Mutations in a minibinder against a DUF4913 domain-containing protein

The target was a DUF4913 domain-containing protein from Streptomycetaceae.

Target sequence: MSAGHGEGPTLDERVRRWEWFVSEVEEGFDTTWVWEYDQDIRCRDWLHDAWPILTERIRAHYQGELDALDDRFLAATAPIRPHGAGAVANPERWWRHRYPQRVSGTRREDHLPPTWSPTPAYVEL

Starting binder sequence: SREEQARRIAISFLEWYVEDNESGEVSDEEMAEQIEAFAEAVGVDVEATPDNPDEAAEALLEALQ

A model of the two together, with the target as the first chain:
């Protein structure tokens, strides 16, 4: 059963999912779900991949909000340091190279991705 | 590939649109334009009409299955 019937195309659902994820990261990403982080961020991959195929009219409905959500995500995250010589794979997918600054829950640094360094600040929700 | 990516994007969009369609602020003309843009990106010949984009969406989705 699909949920989240919006007035717009499936794009709206992806924007709402990104908004939800950005909010979770701002509040303190729940480390219970740390190994789902990669899957949770796929809505933003979809938005990126779809953008050049969307018509300008449809892009115009969401551009301002997507830009604002991206700015919030950047403010709530820190860069993952590149390995070795410093070149970042797929630099256009900038969100993939960020990790939360604030986390919650009981998983500690030895159960977080090693690329999340320095260890995020633990907060109580 | 670029075409495989466009196919995956189109299927995801069209499944939502066909199953539970409500385009809100997007007019039928704008939707038909979008469906033709998807069809072009995936290399499928689909007739999209501004008057009834639902039929074009269903046809494109079936061609992509």
């Amino acid at each position: 059963m699909s949920a989240g019937h919006g007035e717009g195309p499936t794009l709206d659902e992806r924007v709402r999912r990104w908004e939800w994820f950005v909010s979770e990261v701002e509040e303190g990403f729940d480390t219970t779900w740390v190994w789902e982080y990669d899957q949770d961020i796929r809505c933003r991959d979809w938005l990126h991949d779809a953008w050049p195929i969307l018509t300008e009219r449809i892009r115009a409905h969401y551009q301002g909000e997507l830009d604002a959500l991206d700015d919030r995500f950047l403010a709530a995250t820190a860069p993952i340091r590149p390995h070795g010589a410093g070149a970042v794979a797929n630099p256009e997918r900038w969100w993939r190279h960020r990790y939360p600054q604030r986390v919650s829950g009981t998983r500690r640094e030895d159960h977080l991705p090693p690329t999340w360094s320095p260890t995020p600040a633990y907060v109580e929700l | 590939s670029r075409e495989e990516q466009a196919r995956r994007i189109a299927i995801s969009f069209l499944e939502w649109y066909v199953e539970d369609n409500e385009s809100g602020e997007v007019s039928d003309e704008e939707m038909a334009e979008q469906i033709e843009a998807f069809a072009e990106a995936v290399g499928v010949d689909v007739e999209a009409t501004p008057d009834n984009p639902d039929e074009a969406a269903e046809a494109l989705l079936e061609a992509l299955q």

All structures and outcomes were computed rather than measured, with each effect judged by comparing predicted interfaces.

Candidate 1 gave the binder tyrosine in place of Ser12, aspartate in place of Ser23 and tryptophan in place of Ala37. It was predicted to bind more weakly than the starting design, which remained the reference. Ser12, in helix 1, had hydrogen-bonded to target Arg14, while Ser23 in the loop and Ala37 in helix 2 had only grazed target Gly8 and Ile53, respectively. The large rings may have crowded the interface, but the pose was uncertain and no single mutation could be blamed.

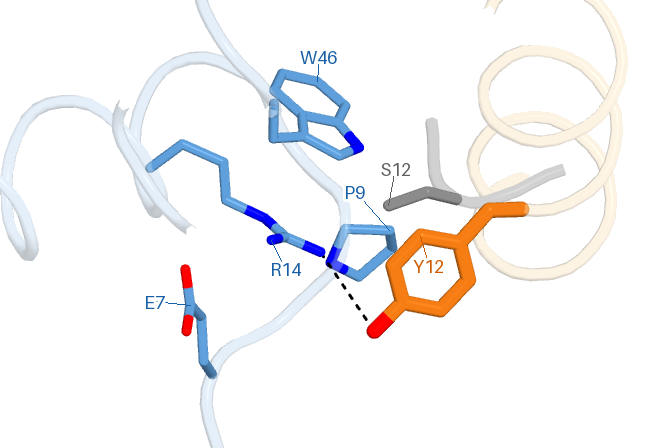
Tyrosine (orange) in place of binder Ser12 (gray), with target Glu7, Pro9, Arg14 and Trp46 in blue. Only one of the repeated predictions is pictured each time, with dashes for its possible hydrogen bonds; the text follows the consensus of the predictions, so the two can differ.

With glutamine in place of binder Glu33, computed binding went down for candidate 2. This helix 2 glutamate had formed a salt bridge with target Arg57. No reliable pose emerged, but since glutamine is similar in size, the missing charge was the likely cost.

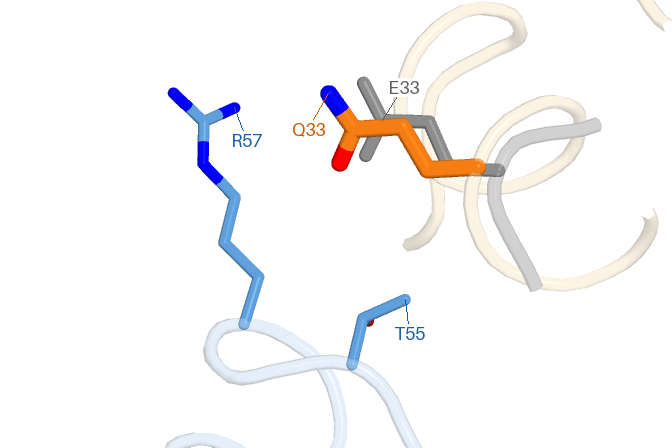
Glutamine in place of binder Glu33, with target Thr55 and Arg57.

Candidate 3, serine in place of Val26 in the binder's loop, was predicted to be deleterious. Valine had rested against target Ile58, and a small polar side chain probably covered that hydrophobic surface poorly. The serine's own contacts could not be established.

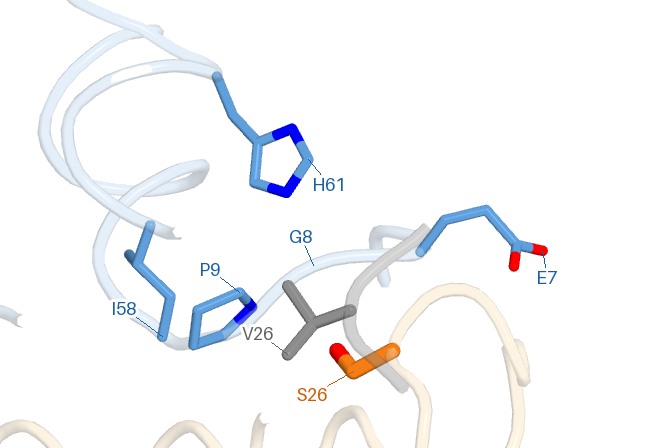
Serine in place of binder Val26, overlaid on the reference pose, with target Pro9, Ile58 and His61.

Alanine in place of binder Glu22, also in the loop, was predicted to weaken binding in candidate 4. The glutamate had only brushed target Gly6, Glu7 and Gly8, and the new pose was doubtful, so the contacts did not explain the loss.

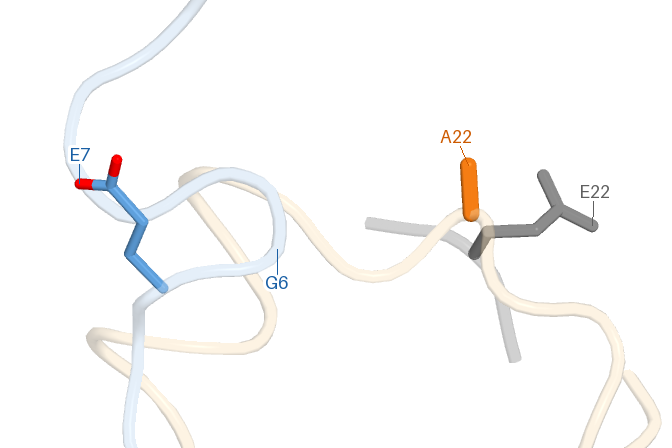
Alanine in place of binder Glu22, with target Gly6 and Glu7.

Candidate 5 combined four binder mutations: isoleucine in place of Phe13, aspartate in place of Ser23, serine in place of Gly24 and leucine in place of Glu30. Computed binding went down. Phe13 in helix 1 had lain against target Pro9, Glu30 in helix 2 had formed a salt bridge with target Arg57, and the two loop residues had hardly reached the target. The new complex was too uncertain to show which change mattered.

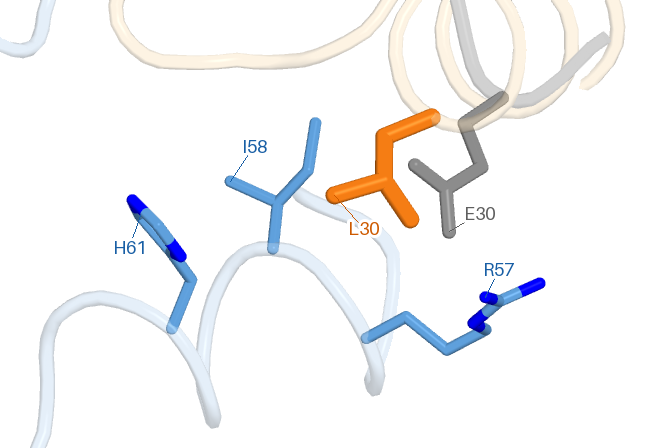
Leucine in place of binder Glu30, with target Arg57, Ile58 and His61.

Candidate 6 carried phenylalanine in place of binder Tyr17 and was predicted to bind more weakly. This helix 1 residue had made no lasting contact with the target, and the variant could not be placed reliably, so the cost of removing its hydroxyl went unexplained.

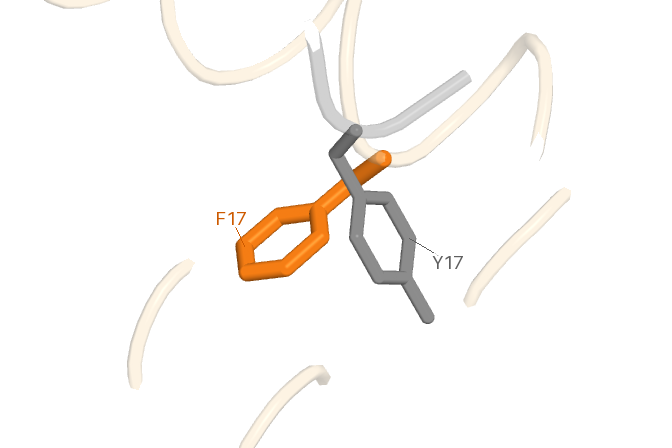
Phenylalanine in place of binder Tyr17, with no target residue near enough to draw.

In candidate 7, aspartate in place of binder Phe38 was predicted to be deleterious. The ring had reached from helix 2 onto target Ile53. The new contacts were unclear, but a short, charged side chain was probably a poor partner for that nonpolar residue.

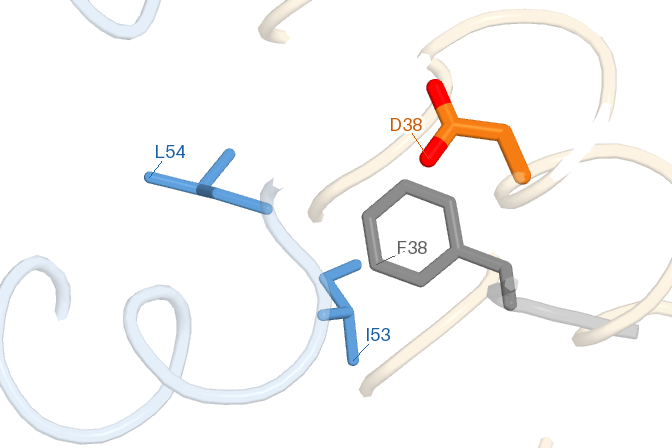
Aspartate in place of binder Phe38, with target Ile53 and Leu54.

Lysine in place of binder Asp20, a charge reversal in helix 1, was predicted to weaken binding in candidate 8. The contacts offered no reason: the aspartate had lacked a regular partner on the target, and the variant's placement was unreliable.

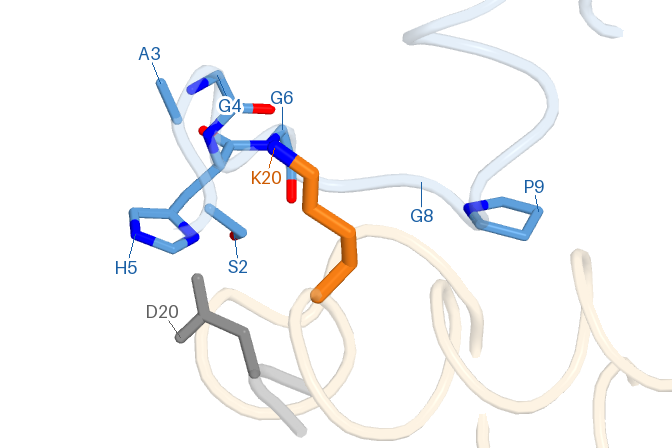
Lysine in place of binder Asp20, overlaid on the reference pose, with target His5, Gly6, Gly8 and Pro9.

Candidate 9 had histidine in place of binder Glu30, and computed binding fell. Glutamate had both leaned on target Arg57 and paired with its charge. A rigid, mostly uncharged ring may have replaced neither interaction well, though there was no trustworthy pose to confirm this.

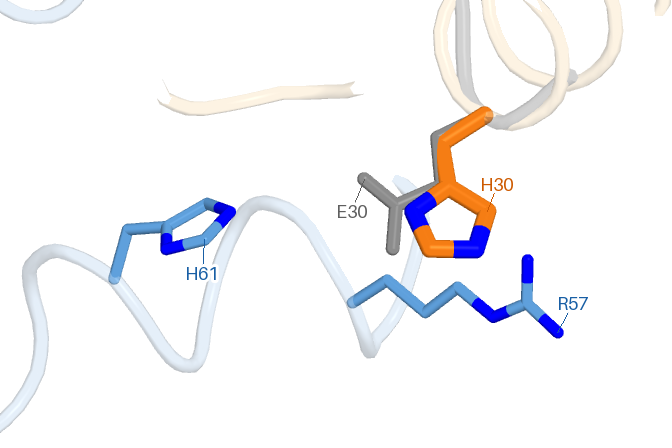
Histidine in place of binder Glu30, overlaid on the reference pose, with target Arg57 and His61.

Candidate 10, methionine in place of binder Ser12, was predicted to bind more weakly. Its pose was poorly defined. Methionine lacks the hydroxyl of serine, so losing the hydrogen bond to target Arg14 was a plausible cause.

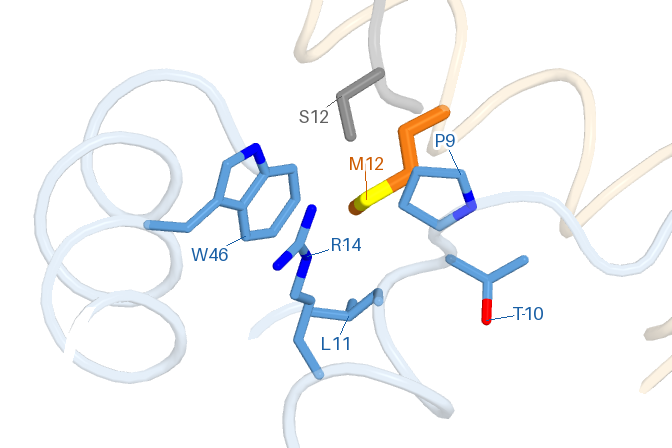
Methionine in place of binder Ser12, with target Pro9, Leu11, Arg14 and Trp46.

Phenylalanine in place of binder Ala6 was predicted to be deleterious in candidate 11. This helix 1 alanine had lightly touched target Ile53. There may have been too little room for a ring, although the new arrangement was uncertain. The starting design was still the reference.

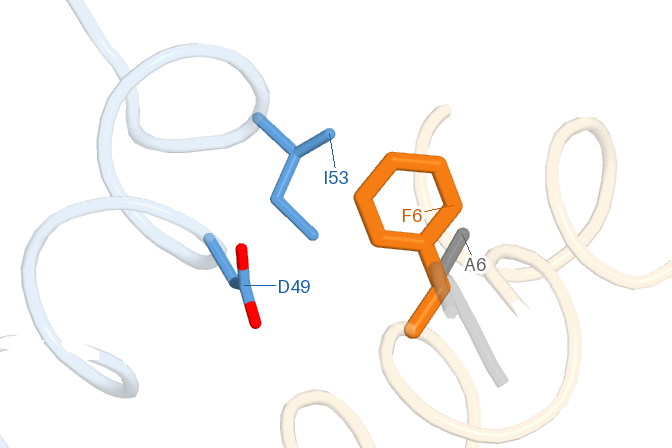
Phenylalanine in place of binder Ala6, with target Asp49 and Ile53.

Candidate 12, glutamate in place of binder Ser12, was predicted to bind more tightly and became the reference. The hydrogen bond to target Arg14 gave way to a salt bridge, and the longer side chain also lay against target Trp46 and hydrogen-bonded to it. Since methionine had not helped, the gain probably depended on the carboxylate as well as on reach.

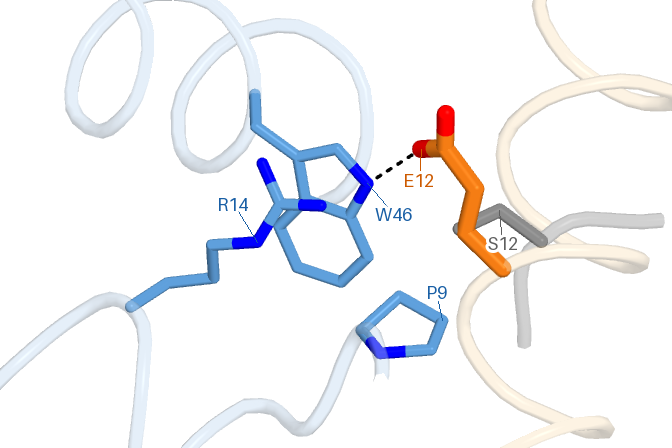
Glutamate in place of binder Ser12, with target Pro9, Arg14 and Trp46.

With aspartate in place of binder Ser23, computed binding went up for candidate 13. In the reference, this loop serine had no consistent partner. Aspartate hydrogen-bonded to target Thr10 and the backbone of target Leu11 and Asp12, and nestled against the first two. A short carboxylate suits exposed backbone amides, which may have outweighed the loss of a hydrogen bond between the backbone of binder Glu25 and target His61. The mutation, previously seen only in combinations, was carried forward.

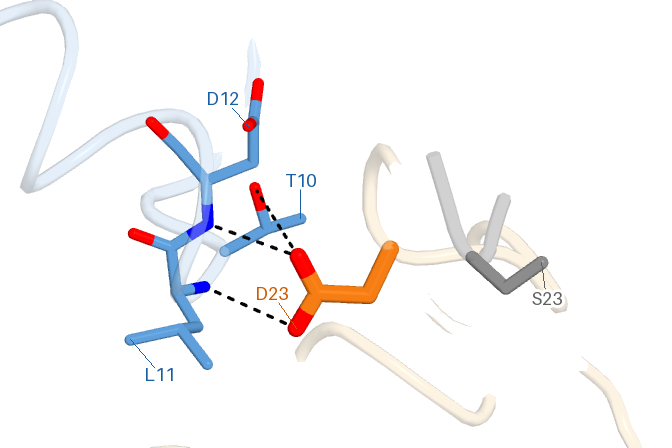
Aspartate in place of binder Ser23, with the earlier binder overlaid on the new pose, and target Thr10, Leu11 and Asp12.

Candidate 14 gave the binder isoleucine in place of Phe13, proline in place of Trp16, alanine in place of Glu19 and serine in place of Gly24. Together they were predicted to strengthen binding, and all four entered the reference. In helix 1, Ile13 kept contact with target Trp46 but not Leu11, Pro16 kept target Pro9 and Thr10 but not Gly8, and Ala19 newly met target Gly6. Binder Ser24 had no persistent contact.

Elsewhere, binder Ala6 settled onto target Ile53, and binder Gln5 hydrogen-bonded to the backbone of target Asp49. However, binder Asp23 lost its hold on target Leu11 and its packing against target Thr10, and binder Glu25 approached the like charge of target Asp12. Smaller side chains may have let helix 1 seat better, but their separate contributions were unknown.

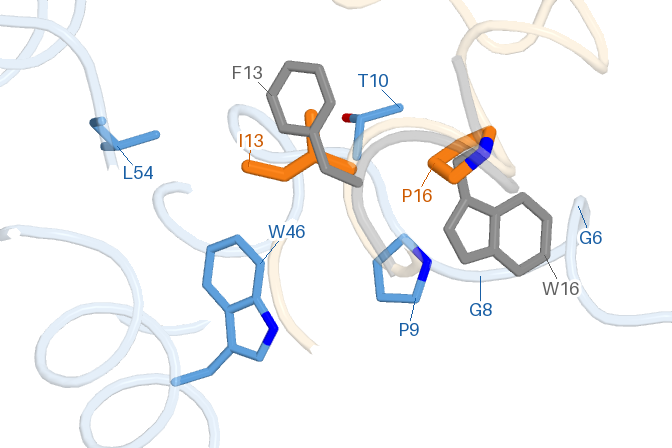
Proline in place of binder Trp16 and isoleucine in place of binder Phe13, with the earlier binder overlaid on the new pose, and target Gly8, Pro9, Thr10 and Trp46.

Glycine in place of Glu25 in the binder's loop was predicted to be neutral in candidate 15. It removed the like-charge contact with target Asp12, and its backbone hydrogen-bonded to target His61. Meanwhile, binder Arg8 lost its salt bridge to target Asp49, binder Gln5 shifted its hydrogen bond from that residue's backbone to its side chain, and binder Ile9 left target Trp46. Gains and losses may have cancelled, and the mutation was not kept.

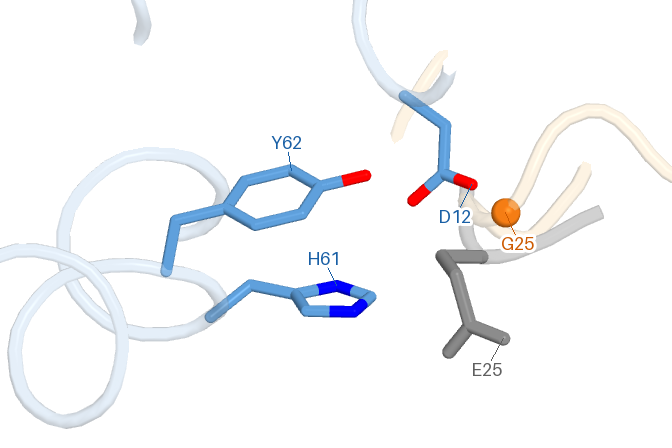
Glycine in place of binder Glu25, with target Asp12, His61 and Tyr62.

Candidate 16 had leucine in place of Gln5, lysine in place of Asp20 and leucine in place of Glu30. These binder mutations were predicted to be beneficial and were carried forward. Leu5, in helix 1, gave up a hydrogen bond but lay against target Asp49 and Ile53. Lys20 formed a salt bridge with target Glu13, hydrogen-bonded to the backbone of target Gly8 and touched target Thr10. Leu30 covered target Arg57 and Ile58, which the glutamate had by then only skimmed. Binder Arg2 also gained contacts with target Ile53 and the backbone of target Pro52, while binder Ile9 left target Asp49.

Both the nonpolar packing and the new charge pair may have helped. Lys20 alone, and Leu30 in another combination, had earlier given lower computed binding, so their value probably depended on the surrounding sequence.

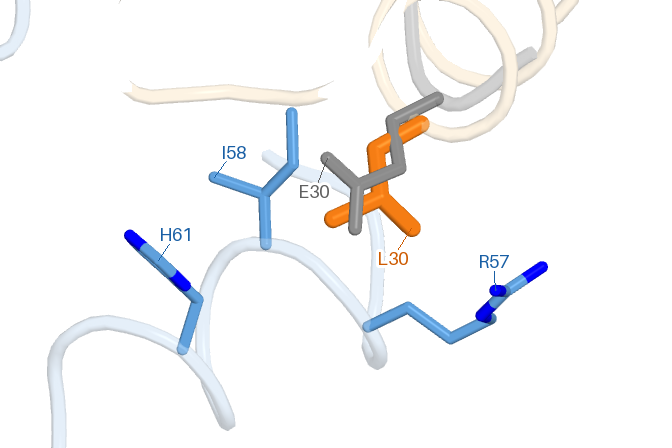
Leucine in place of binder Glu30, with target Arg57, Ile58 and His61.

Candidate 17 gave the binder valine in place of Glu15, glutamate in place of Val26, methionine in place of Leu30 and arginine in place of Phe38. Computed binding went down sharply, and the reference stood. Val26 had contacted target Ile58 and Tyr62, Leu30 target Arg57 and Ile58, and Phe38 target Ile53, while Glu15 in helix 1 had scarcely met target His5 and Gly6. Placing charges on hydrophobic contacts was a likely cause, in line with candidates 3 and 7, but the pose was unresolved and the effects could not be separated.

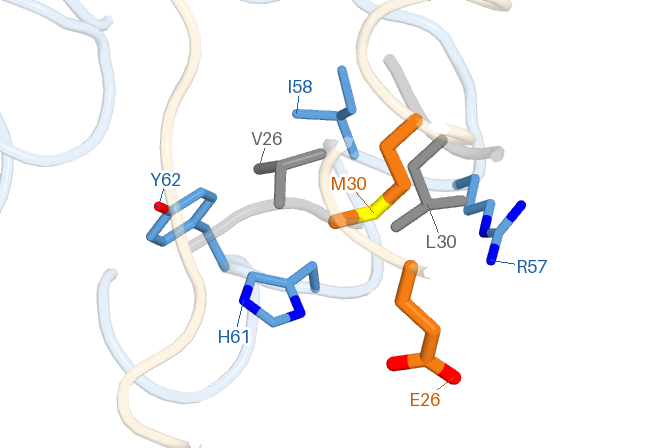
Methionine in place of binder Leu30 and glutamate in place of binder Val26, with target Arg57, Ile58, His61 and Tyr62.

Leucine in place of binder Glu12 was predicted to weaken binding greatly in candidate 18 and was not retained. In the reference, the glutamate no longer paired with target Arg14 but still lay against target Trp46 and hydrogen-bonded to it. The variant could not be positioned with confidence. Leucine's side chain cannot form that bond, which again suggested a need for a hydrogen-bond acceptor here.

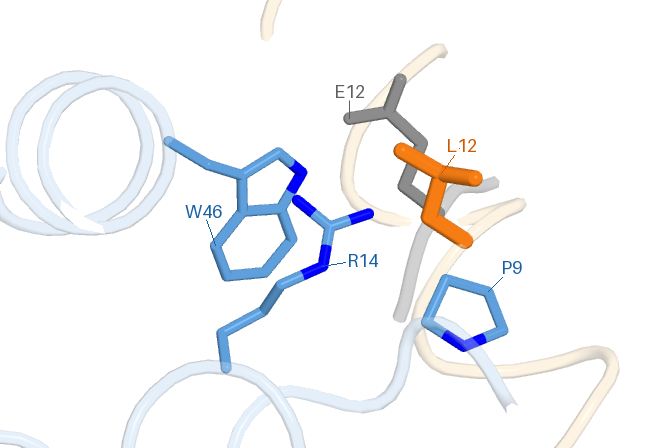
Leucine in place of binder Glu12, with target Pro9, Arg14 and Trp46.

The best design overall was candidate 16, carrying Leu5, Glu12, Ile13, Pro16, Ala19, Lys20, Asp23, Ser24 and Leu30. It was predicted to bind far more tightly than the starting design, with a confidently modelled interface.

Final binder sequence: SREELARRIAIEILEPYVAKNEDSEVSDELMAEQIEAFAEAVGVDVEATPDNPDEAAEALLEALQ

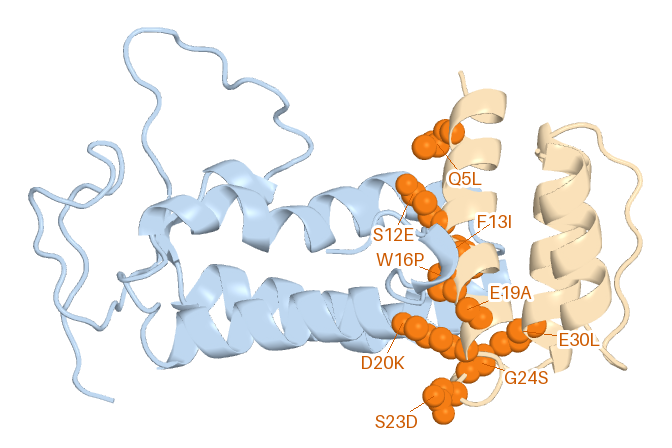
The final complex, with the target pale blue, the binder pale orange and the side chains that differ from the start as orange spheres.

The predictions favored nonpolar binder side chains over the target's hydrophobic surface: Leu5, Ala6, Ile9 and Phe38 around target Ile53, Ile9 and Ile13 on target Trp46, and Val26 and Leu30 on target Ile58. Among the binder's polar residues, they most clearly favored Glu12, hydrogen-bonded to target Trp46, and Glu33, paired with target Arg57. In the final model, binder Glu29 shared that arginine, binder Arg8 paired with target Asp49, and binder Gln34 hydrogen-bonded to the backbone of target Ile53 and Thr55.

Along target Gly6 to Thr10, compact binder residues at 16 and 19 and lysine at 20 were favored only within combinations. Binder Asp23 helped when introduced, though its contacts did not persist. The predictions argued against nonpolar side chains at binder position 12, polar or charged ones at 26 and 38, a bulky ring at 6 and loss of the charge at 33.